Engineer: The target is a PadR family transcriptional regulator from Methylococcaceae: MTKPTQQKLVTLGDLEKFILLAILNNRNYCYGVEIKNNIKERIDKDISVGALYTTLDRLENKGLVKAELGEATEERGGRAKKYFQVTALGQKTLYASLREVAQMQTNSKPIAI

The starting minibinder is: SSSSSDEKRRRIRRLAARLYRLVDEIMDLYEEIEESGGENEEEQRELRELAAAAADAFWDVWRFYLKNNDDDDDDDDDDDDDDD

Structure prediction before any mutation:
Amino acid sequence: MTKPTQQKLVTLGDLEKFILLAILNNRNYCYGVEIKNNIKERIDKDISVGALYTTLDRLENKGLVKAELGEATEERGGRAKKYFQVTALGQKTLYASLREVAQMQTNSKPIAI
Amino acid sequence: SSSSSDEKRRRIRRLAARLYRLVDEIMDLYEEIEESGGENEEEQRELRELAAAAADAFWDVWRFYLKNNDDDDDDDDDDDDDDD
Repeated sequence: MTKPTQQKLVTLGDLEKFILLAILNNRNYCYGVEIKNNIKERIDKDISVGALYTTLDRLENKGLVKAELGEATEERGGRAKKYFQVTALGQKTLYASLREVAQMQTNSKPIAI
Repeated sequence: SSSSSDEKRRRIRRLAARLYRLVDEIMDLYEEIEESGGENEEEQRELRELAAAAADAFWDVWRFYLKNNDDDDDDDDDDDDDDD
């Protein structure tokens, strides 16, 4: 229940890992609803919209994700939606975290991811 | 055969070893991509293939680990040890 205002990162949390993987799995180009749906399809977990966007904001503030406006054409009514991409730092951070998870499973008892 | 617990442990170790190797290859490839400036298409294709495989391996580790650590699964109704 410590929502650190200083953005202190202990590890990538489970939801952070899920979001980064969902974006990368969608060719590193993903709208928020697609992230939510991908996570539900993969692990049958229904992440709330609030938790999704709060976590995306944290990832963006850490430089692990960037958000940009996508399609904003007159033909589609001019409404642009925000899409998300994992940055190079985000990819390196994710894979280092997954490597740690894998190493822990081969060398010791399972731990929560 | 081995017991159910030993088989589960062996399976998750195998999955985790695959994940580790894939991630290690991805991290090495990122260093090469950074040195080449990211314009080598063969490196980019290889990265996409490794990333997809690593994602699949991670989801397998998570799904297998989650299902086996779910404490709520059958404690609502314990009717296996009644009568058959």

Analyst: All structures and effects on binding here are computed estimates, with no experiment behind them.

Engineer: Do binder edits R13K and I26E push affinity up or down?

Analyst: Far down, by prediction, so the parent sequence stays. In binder helix 1, R13 grazes target Q105 and T106, and I26 rests against target Y95. The variant has no reliable pose. A charge replacing a hydrophobic contact may be costly, but neither edit is isolated.

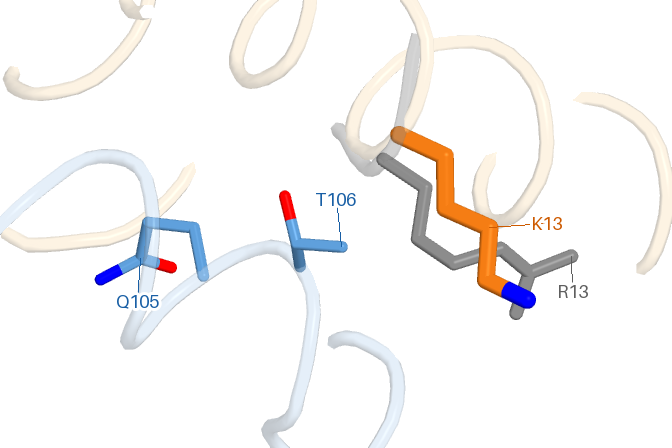
R13K near target Q105 and T106, with the old side chain gray, the new one orange and target residues blue. Here and below, any dashes link polar atoms that lie close in one sampled model; the discussion ignores those that don't recur across predictions.

Engineer: In which direction do Y20L and F58H push binding?

Analyst: Downward, in the prediction. Binder L20 still meets target R99, A102 and Q103 but loses the hydrogen bond to R99. In binder helix 2, H58 keeps target L21 and L98 but loses K17 and F18. That largely hydrophobic patch may suit a polar ring poorly.

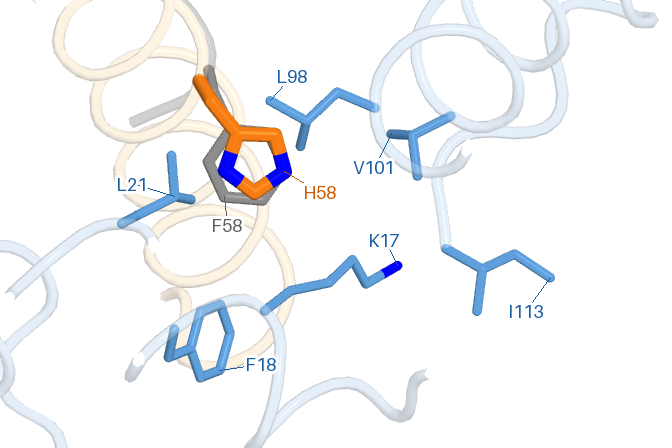
F58H among target K17, F18, L21 and L98.

Engineer: True or false: with L19F and D24Y, the binder no longer binds as well as the parent sequence.

Analyst: True, predicted binding is far weaker. Binder L19 touches target A102, and D24 forms a salt bridge with target R99. Crowding and a lost charge pair are plausible causes, but there is no dependable new pose to check.

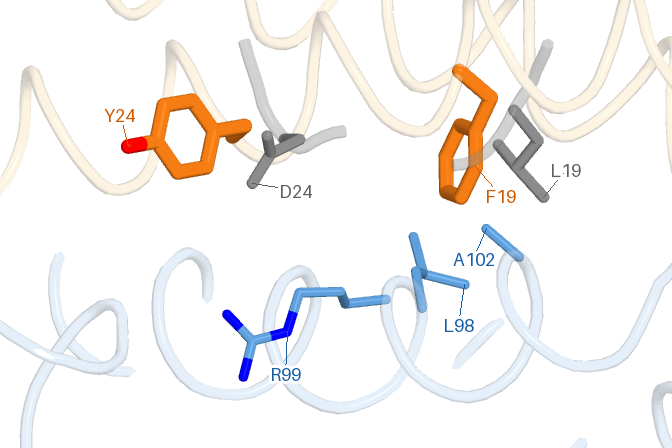
L19F and D24Y beside target L98, R99 and A102.

Engineer: I'd welcome your opinion on whether E34P and R63D raise or lower affinity.

Analyst: They lower predicted affinity. Binder E34 loses its salt bridge to target K92, position 63 loses its hydrogen bond to the target R42 backbone, and the pose shifts. Neither replacement holds a steady contact, and proline may also disturb helix 1.

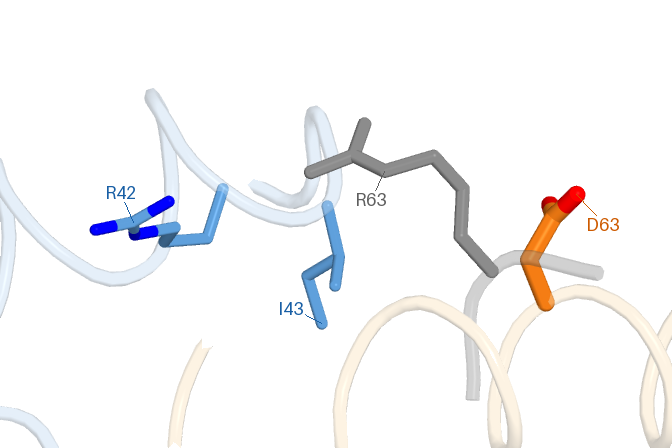
R63D near target R42 and I43.

Engineer: Which way do A16N and R63W move binding?

Analyst: Sharply downward, as modelled. Binder position 16 keeps target A102 but loses Q105, while W63 gives up the bond to the target R42 backbone and finds no lasting partner. Polar asparagine may fit poorly against the target helix, though either edit could be responsible.

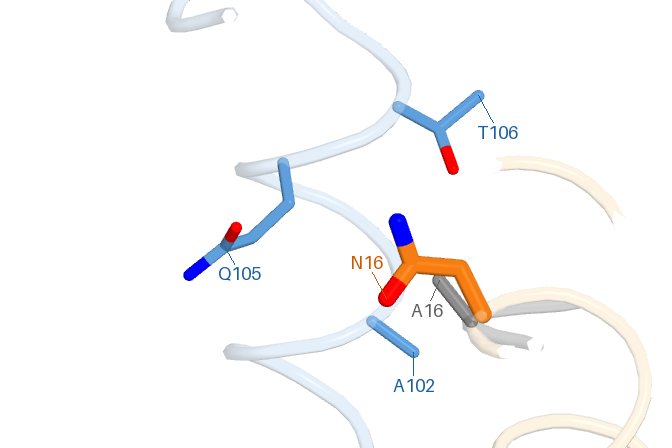
A16N beside target A102, Q105 and T106.

Engineer: True or false: Y20W with Y65W weakens binding.

Analyst: True, it is expected to bind less well. Binder W20 still lies against target R99, A102 and Q103, without tyrosine's hydrogen bond to R99. Binder position 65 trades target I111 for Q105. The larger rings may be harder to accommodate.

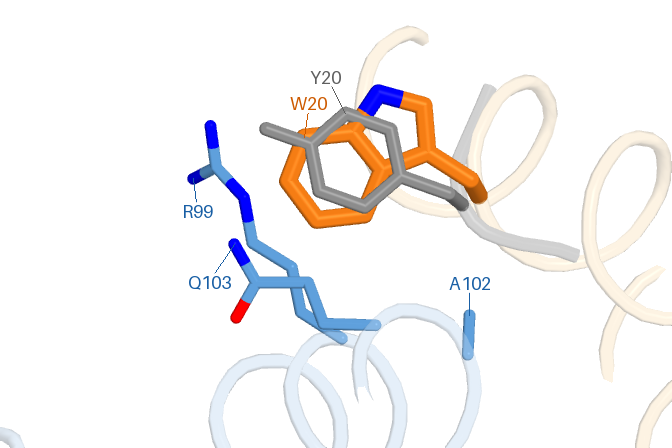
Y20W against target R99, A102 and Q103.

Engineer: Do W59F and D79F send affinity up or down?

Analyst: Up, by prediction, and this variant becomes the parent sequence. Binder F59 keeps tryptophan's contacts with target F18, L21, R42 and I43, while binder F58 gains target V101. The smaller ring may let helix 2 settle better. Binder loop position 79 has no steady contact either way, although its contribution cannot be excluded.

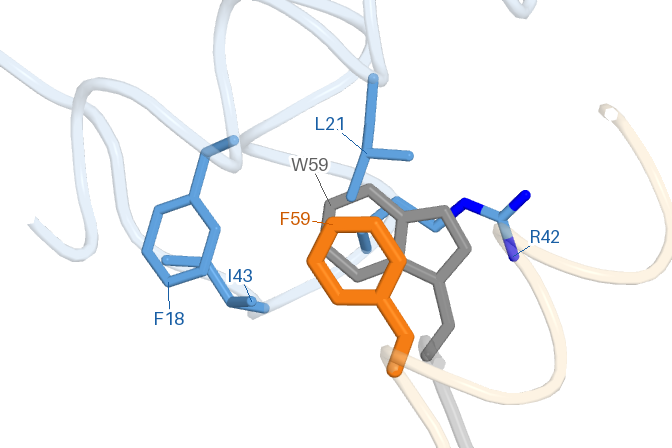
W59F among target F18, L21, R42 and I43.

Engineer: In which direction do F59Q and W62M push binding?

Analyst: Steeply downward, in the model. Binder Q59 hydrogen-bonds to target R42 but loses F18, L21 and I43. Binder M62 keeps target F18 and trades I43 for D14, and binder Y65 gains a hydrogen bond to target Q105. The new polar bonds apparently cannot replace aromatic cover of this hydrophobic patch.

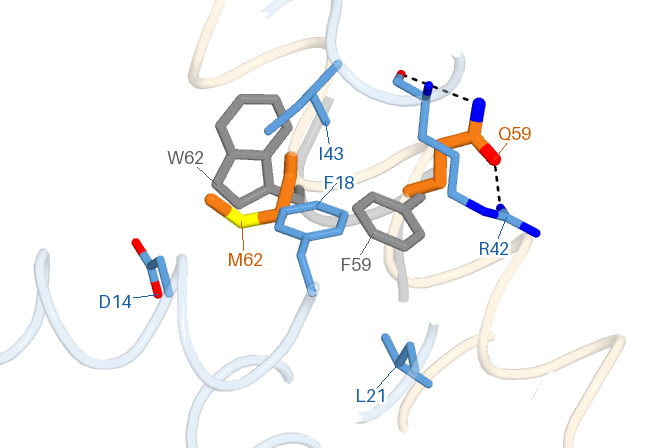
F59Q and W62M with target D14, F18, L21, R42 and I43.

Engineer: True or false: A51Q with R63L binds less well than the parent sequence.

Analyst: False; predicted binding improves, and both edits carry forward. In binder helix 2, A51 only brushes target Y95, whereas Q51 also reaches lightly toward L24, N25 and Q91. Binder L63 loses the backbone hydrogen bond and skims target R42 and I43. The pose shifts, and binder R48 meets target R27. These light contacts don't clearly explain the gain.

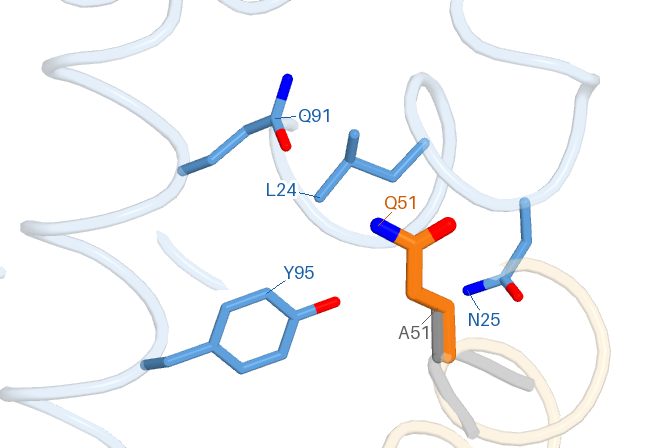
A51Q near target L24, N25, Q91 and Y95.

Engineer: What's your view on Y30F and L66R: affinity up or down?

Analyst: Up, as computed, giving a new parent sequence. Binder F30 loses its hydrogen bond to target Q91 but lies against Q91, Y95 and now K92. Binder position 66, previously without a steady partner, hydrogen-bonds to the target I43 backbone. Binder Q51 also settles against target Y95 and hydrogen-bonds to it and Q91. Either region could supply the gain.

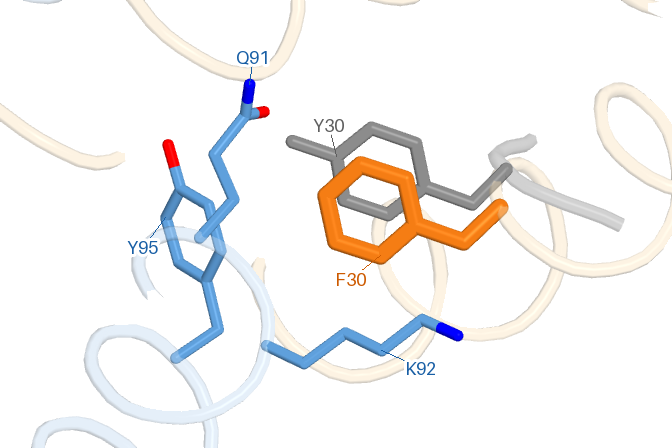
Y30F beside target Q91, K92 and Y95.

Engineer: Where do W62A and D77N take binding?

Analyst: Downward, by prediction. Binder W62 hydrogen-bonds to target D14 and covers D14, F18 and I43, while alanine retains only F18. Binder V23 and M27 gain contact with target R99, apparently without compensating. Binder loop position 77 has no steady partner either way, so the missing indole is the likelier cause.

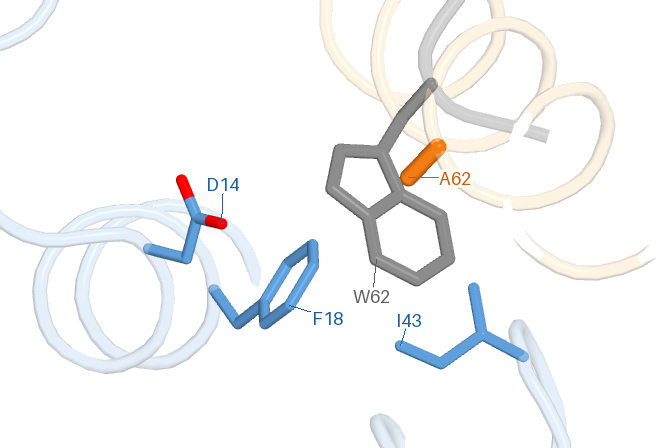
W62A with target D14, F18 and I43.

Engineer: True or false: E46R and D84Q leave binding weaker.

Analyst: False; it is predicted to bind about as well, and the parent sequence stays. Neither binder position, 46 in helix 2 or 84 at the tail's end, engages the target steadily before or after, which probably explains why the charge changes matter little.

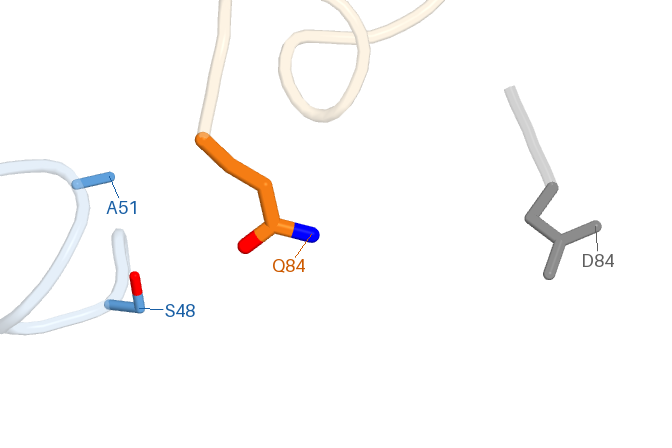
D84Q near target S48 and A51, with the old binder laid onto the new pose.

Engineer: Would you say V23A and D84Q push affinity up or down?

Analyst: Neither direction, the model suggests, so neither is kept. Binder V23 touches target Y95, and alanine touches both Y95 and R99, while binder F58 loses target V101. Binder position 84 remains unengaged. A smaller nonpolar side chain seems sufficient at 23.

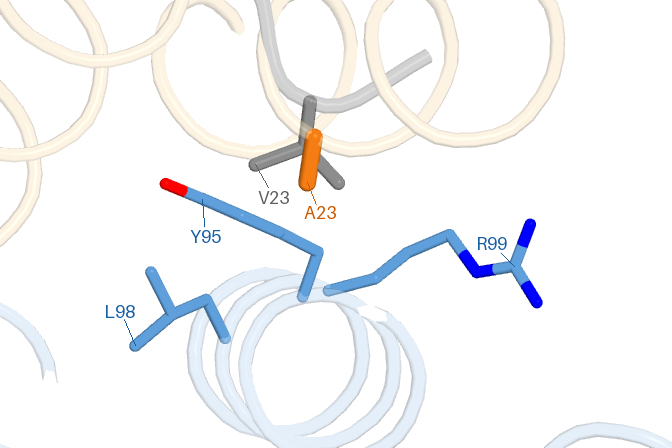
V23A beside target Y95, L98 and R99.

Engineer: In which direction do Y20D and Y65W push binding?

Analyst: Nowhere; predicted binding stays about level, and the parent sequence stands. Binder D20 only grazes target R99, A102 and Q103, where tyrosine sits snugly, and binder position 65 skims target Q105 either way. Binder V23 gains target R99. One like-charge pairing disappears, binder R48 with target R27, and another appears, binder D78 with target D14. These changes may offset one another.

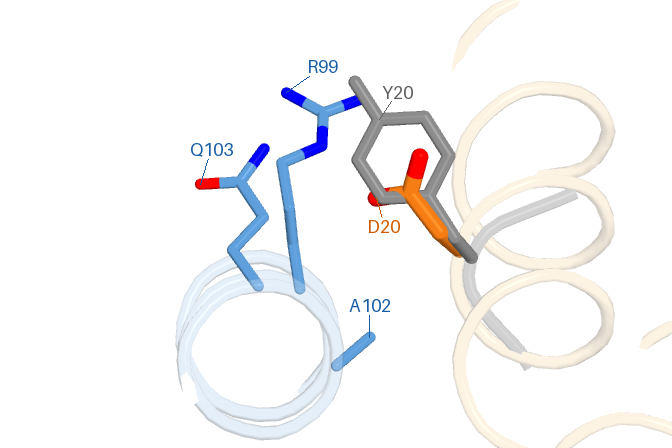
Y20D near target R99, A102 and Q103.

Engineer: True or false: with A55G and D80N, binding falls below that of the parent sequence.

Analyst: False; modelled binding is about equal, and the edits are not kept. Binder position 55 just brushes target L21 and R42 as either residue, so the methyl group may add little. Binder loop position 80 stays unengaged, and binder V23 gains target R99.

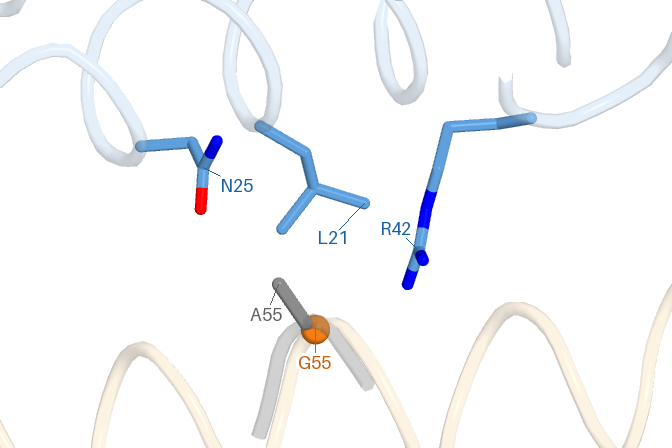
A55G near target L21, N25 and R42.

Engineer: Your opinion on A16L and F58A: does affinity rise or fall?

Analyst: It falls, by prediction. Binder F58 spans target K17, F18, L21, L98 and V101, but alanine reaches only L98. Binder L16 adds target Q105 to A102, binder A55 gains target L21, and binder L19 loses target L98. Removing the ring that bridges two target helices probably outweighs the gains.

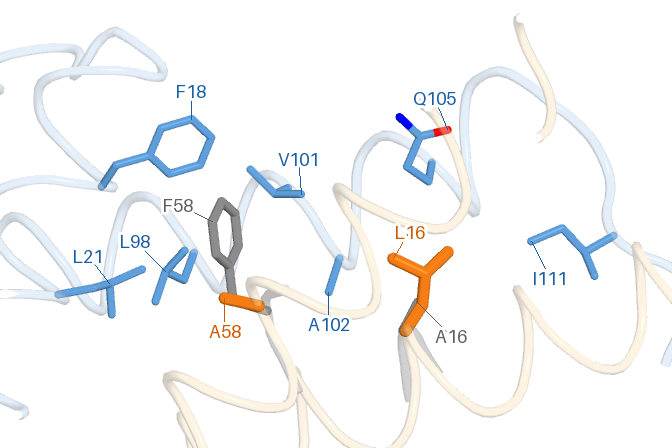
F58A and A16L with target F18, L21, L98, V101, A102 and Q105.

Engineer: Which way do F30L and D56E push binding?

Analyst: Neither way to speak of, as computed, so the parent sequence stays. Binder L30 keeps target Q91 but loses K92 and Y95, and binder L19 loses target L98. Binder E56 preserves aspartate's salt bridge to target R42, suggesting that either acid serves. The contacts don't explain why the losses cost so little.

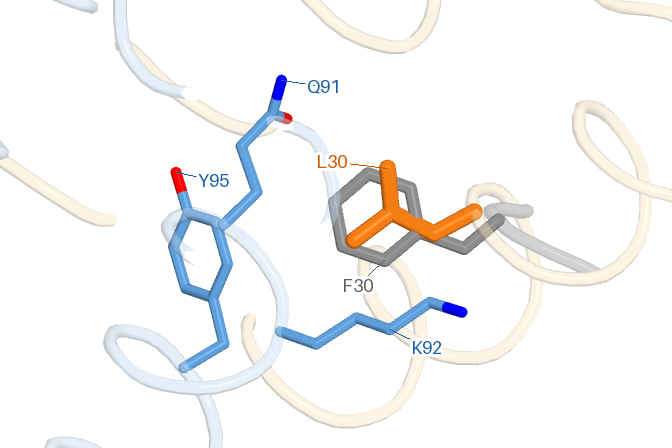
F30L beside target Q91, K92 and Y95.

Engineer: Which design comes out best overall?

Analyst: The one carrying Y30F, A51Q, W59F, R63L, L66R and D79F, which has a confidently modelled interface and far better predicted binding than the start: SSSSSDEKRRRIRRLAARLYRLVDEIMDLFEEIEESGGENEEEQRELRELQAAAADAFFDVWLFYRKNNDDDDDDDDDFDDDDD

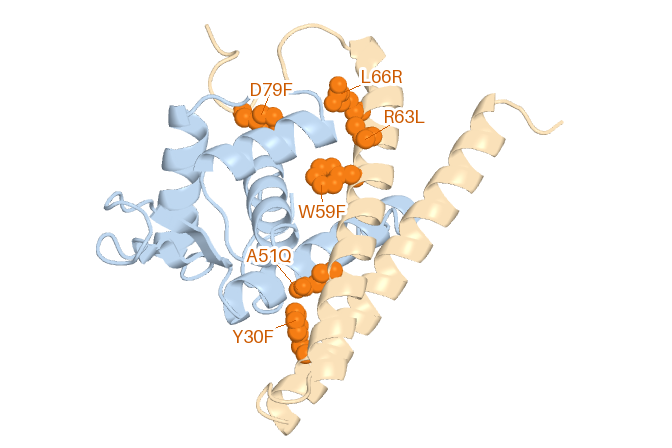
The final complex, with the target pale blue, the binder pale orange and side chains that differ from the start as orange spheres.

Engineer: What does this target want from a binder?

Analyst: The predictions favor an aromatic cluster on binder helix 2. F58 bridges target F18 and L21 to L98 and V101, F59 covers target F18, L21 and I43, and W62 adds a hydrogen bond to target D14. Around it, they favor binder Q51 bonding to target Q91 and Y95, an acid at 56 for target R42, and L63 and R66 meeting the side chain and backbone of target I43, respectively.

On binder helix 1, they favor nonpolar residues at 16, 19, 23, 26 and 30 along the target helix from Q91 to A102, with acids at 24 and 34 facing target R99 and K92. Binder positions 23, 30 and 55 appear to tolerate smaller residues, position 20 gives mixed results, and the edited tail positions hold no steady contact.

They disfavor shrinking the aromatic cluster to alanine or making it polar, along with variants that put a charge at binder position 26, put asparagine at 16 or remove the helix 1 salt bridges. Because the edits come in pairs, each single-position preference remains an inference.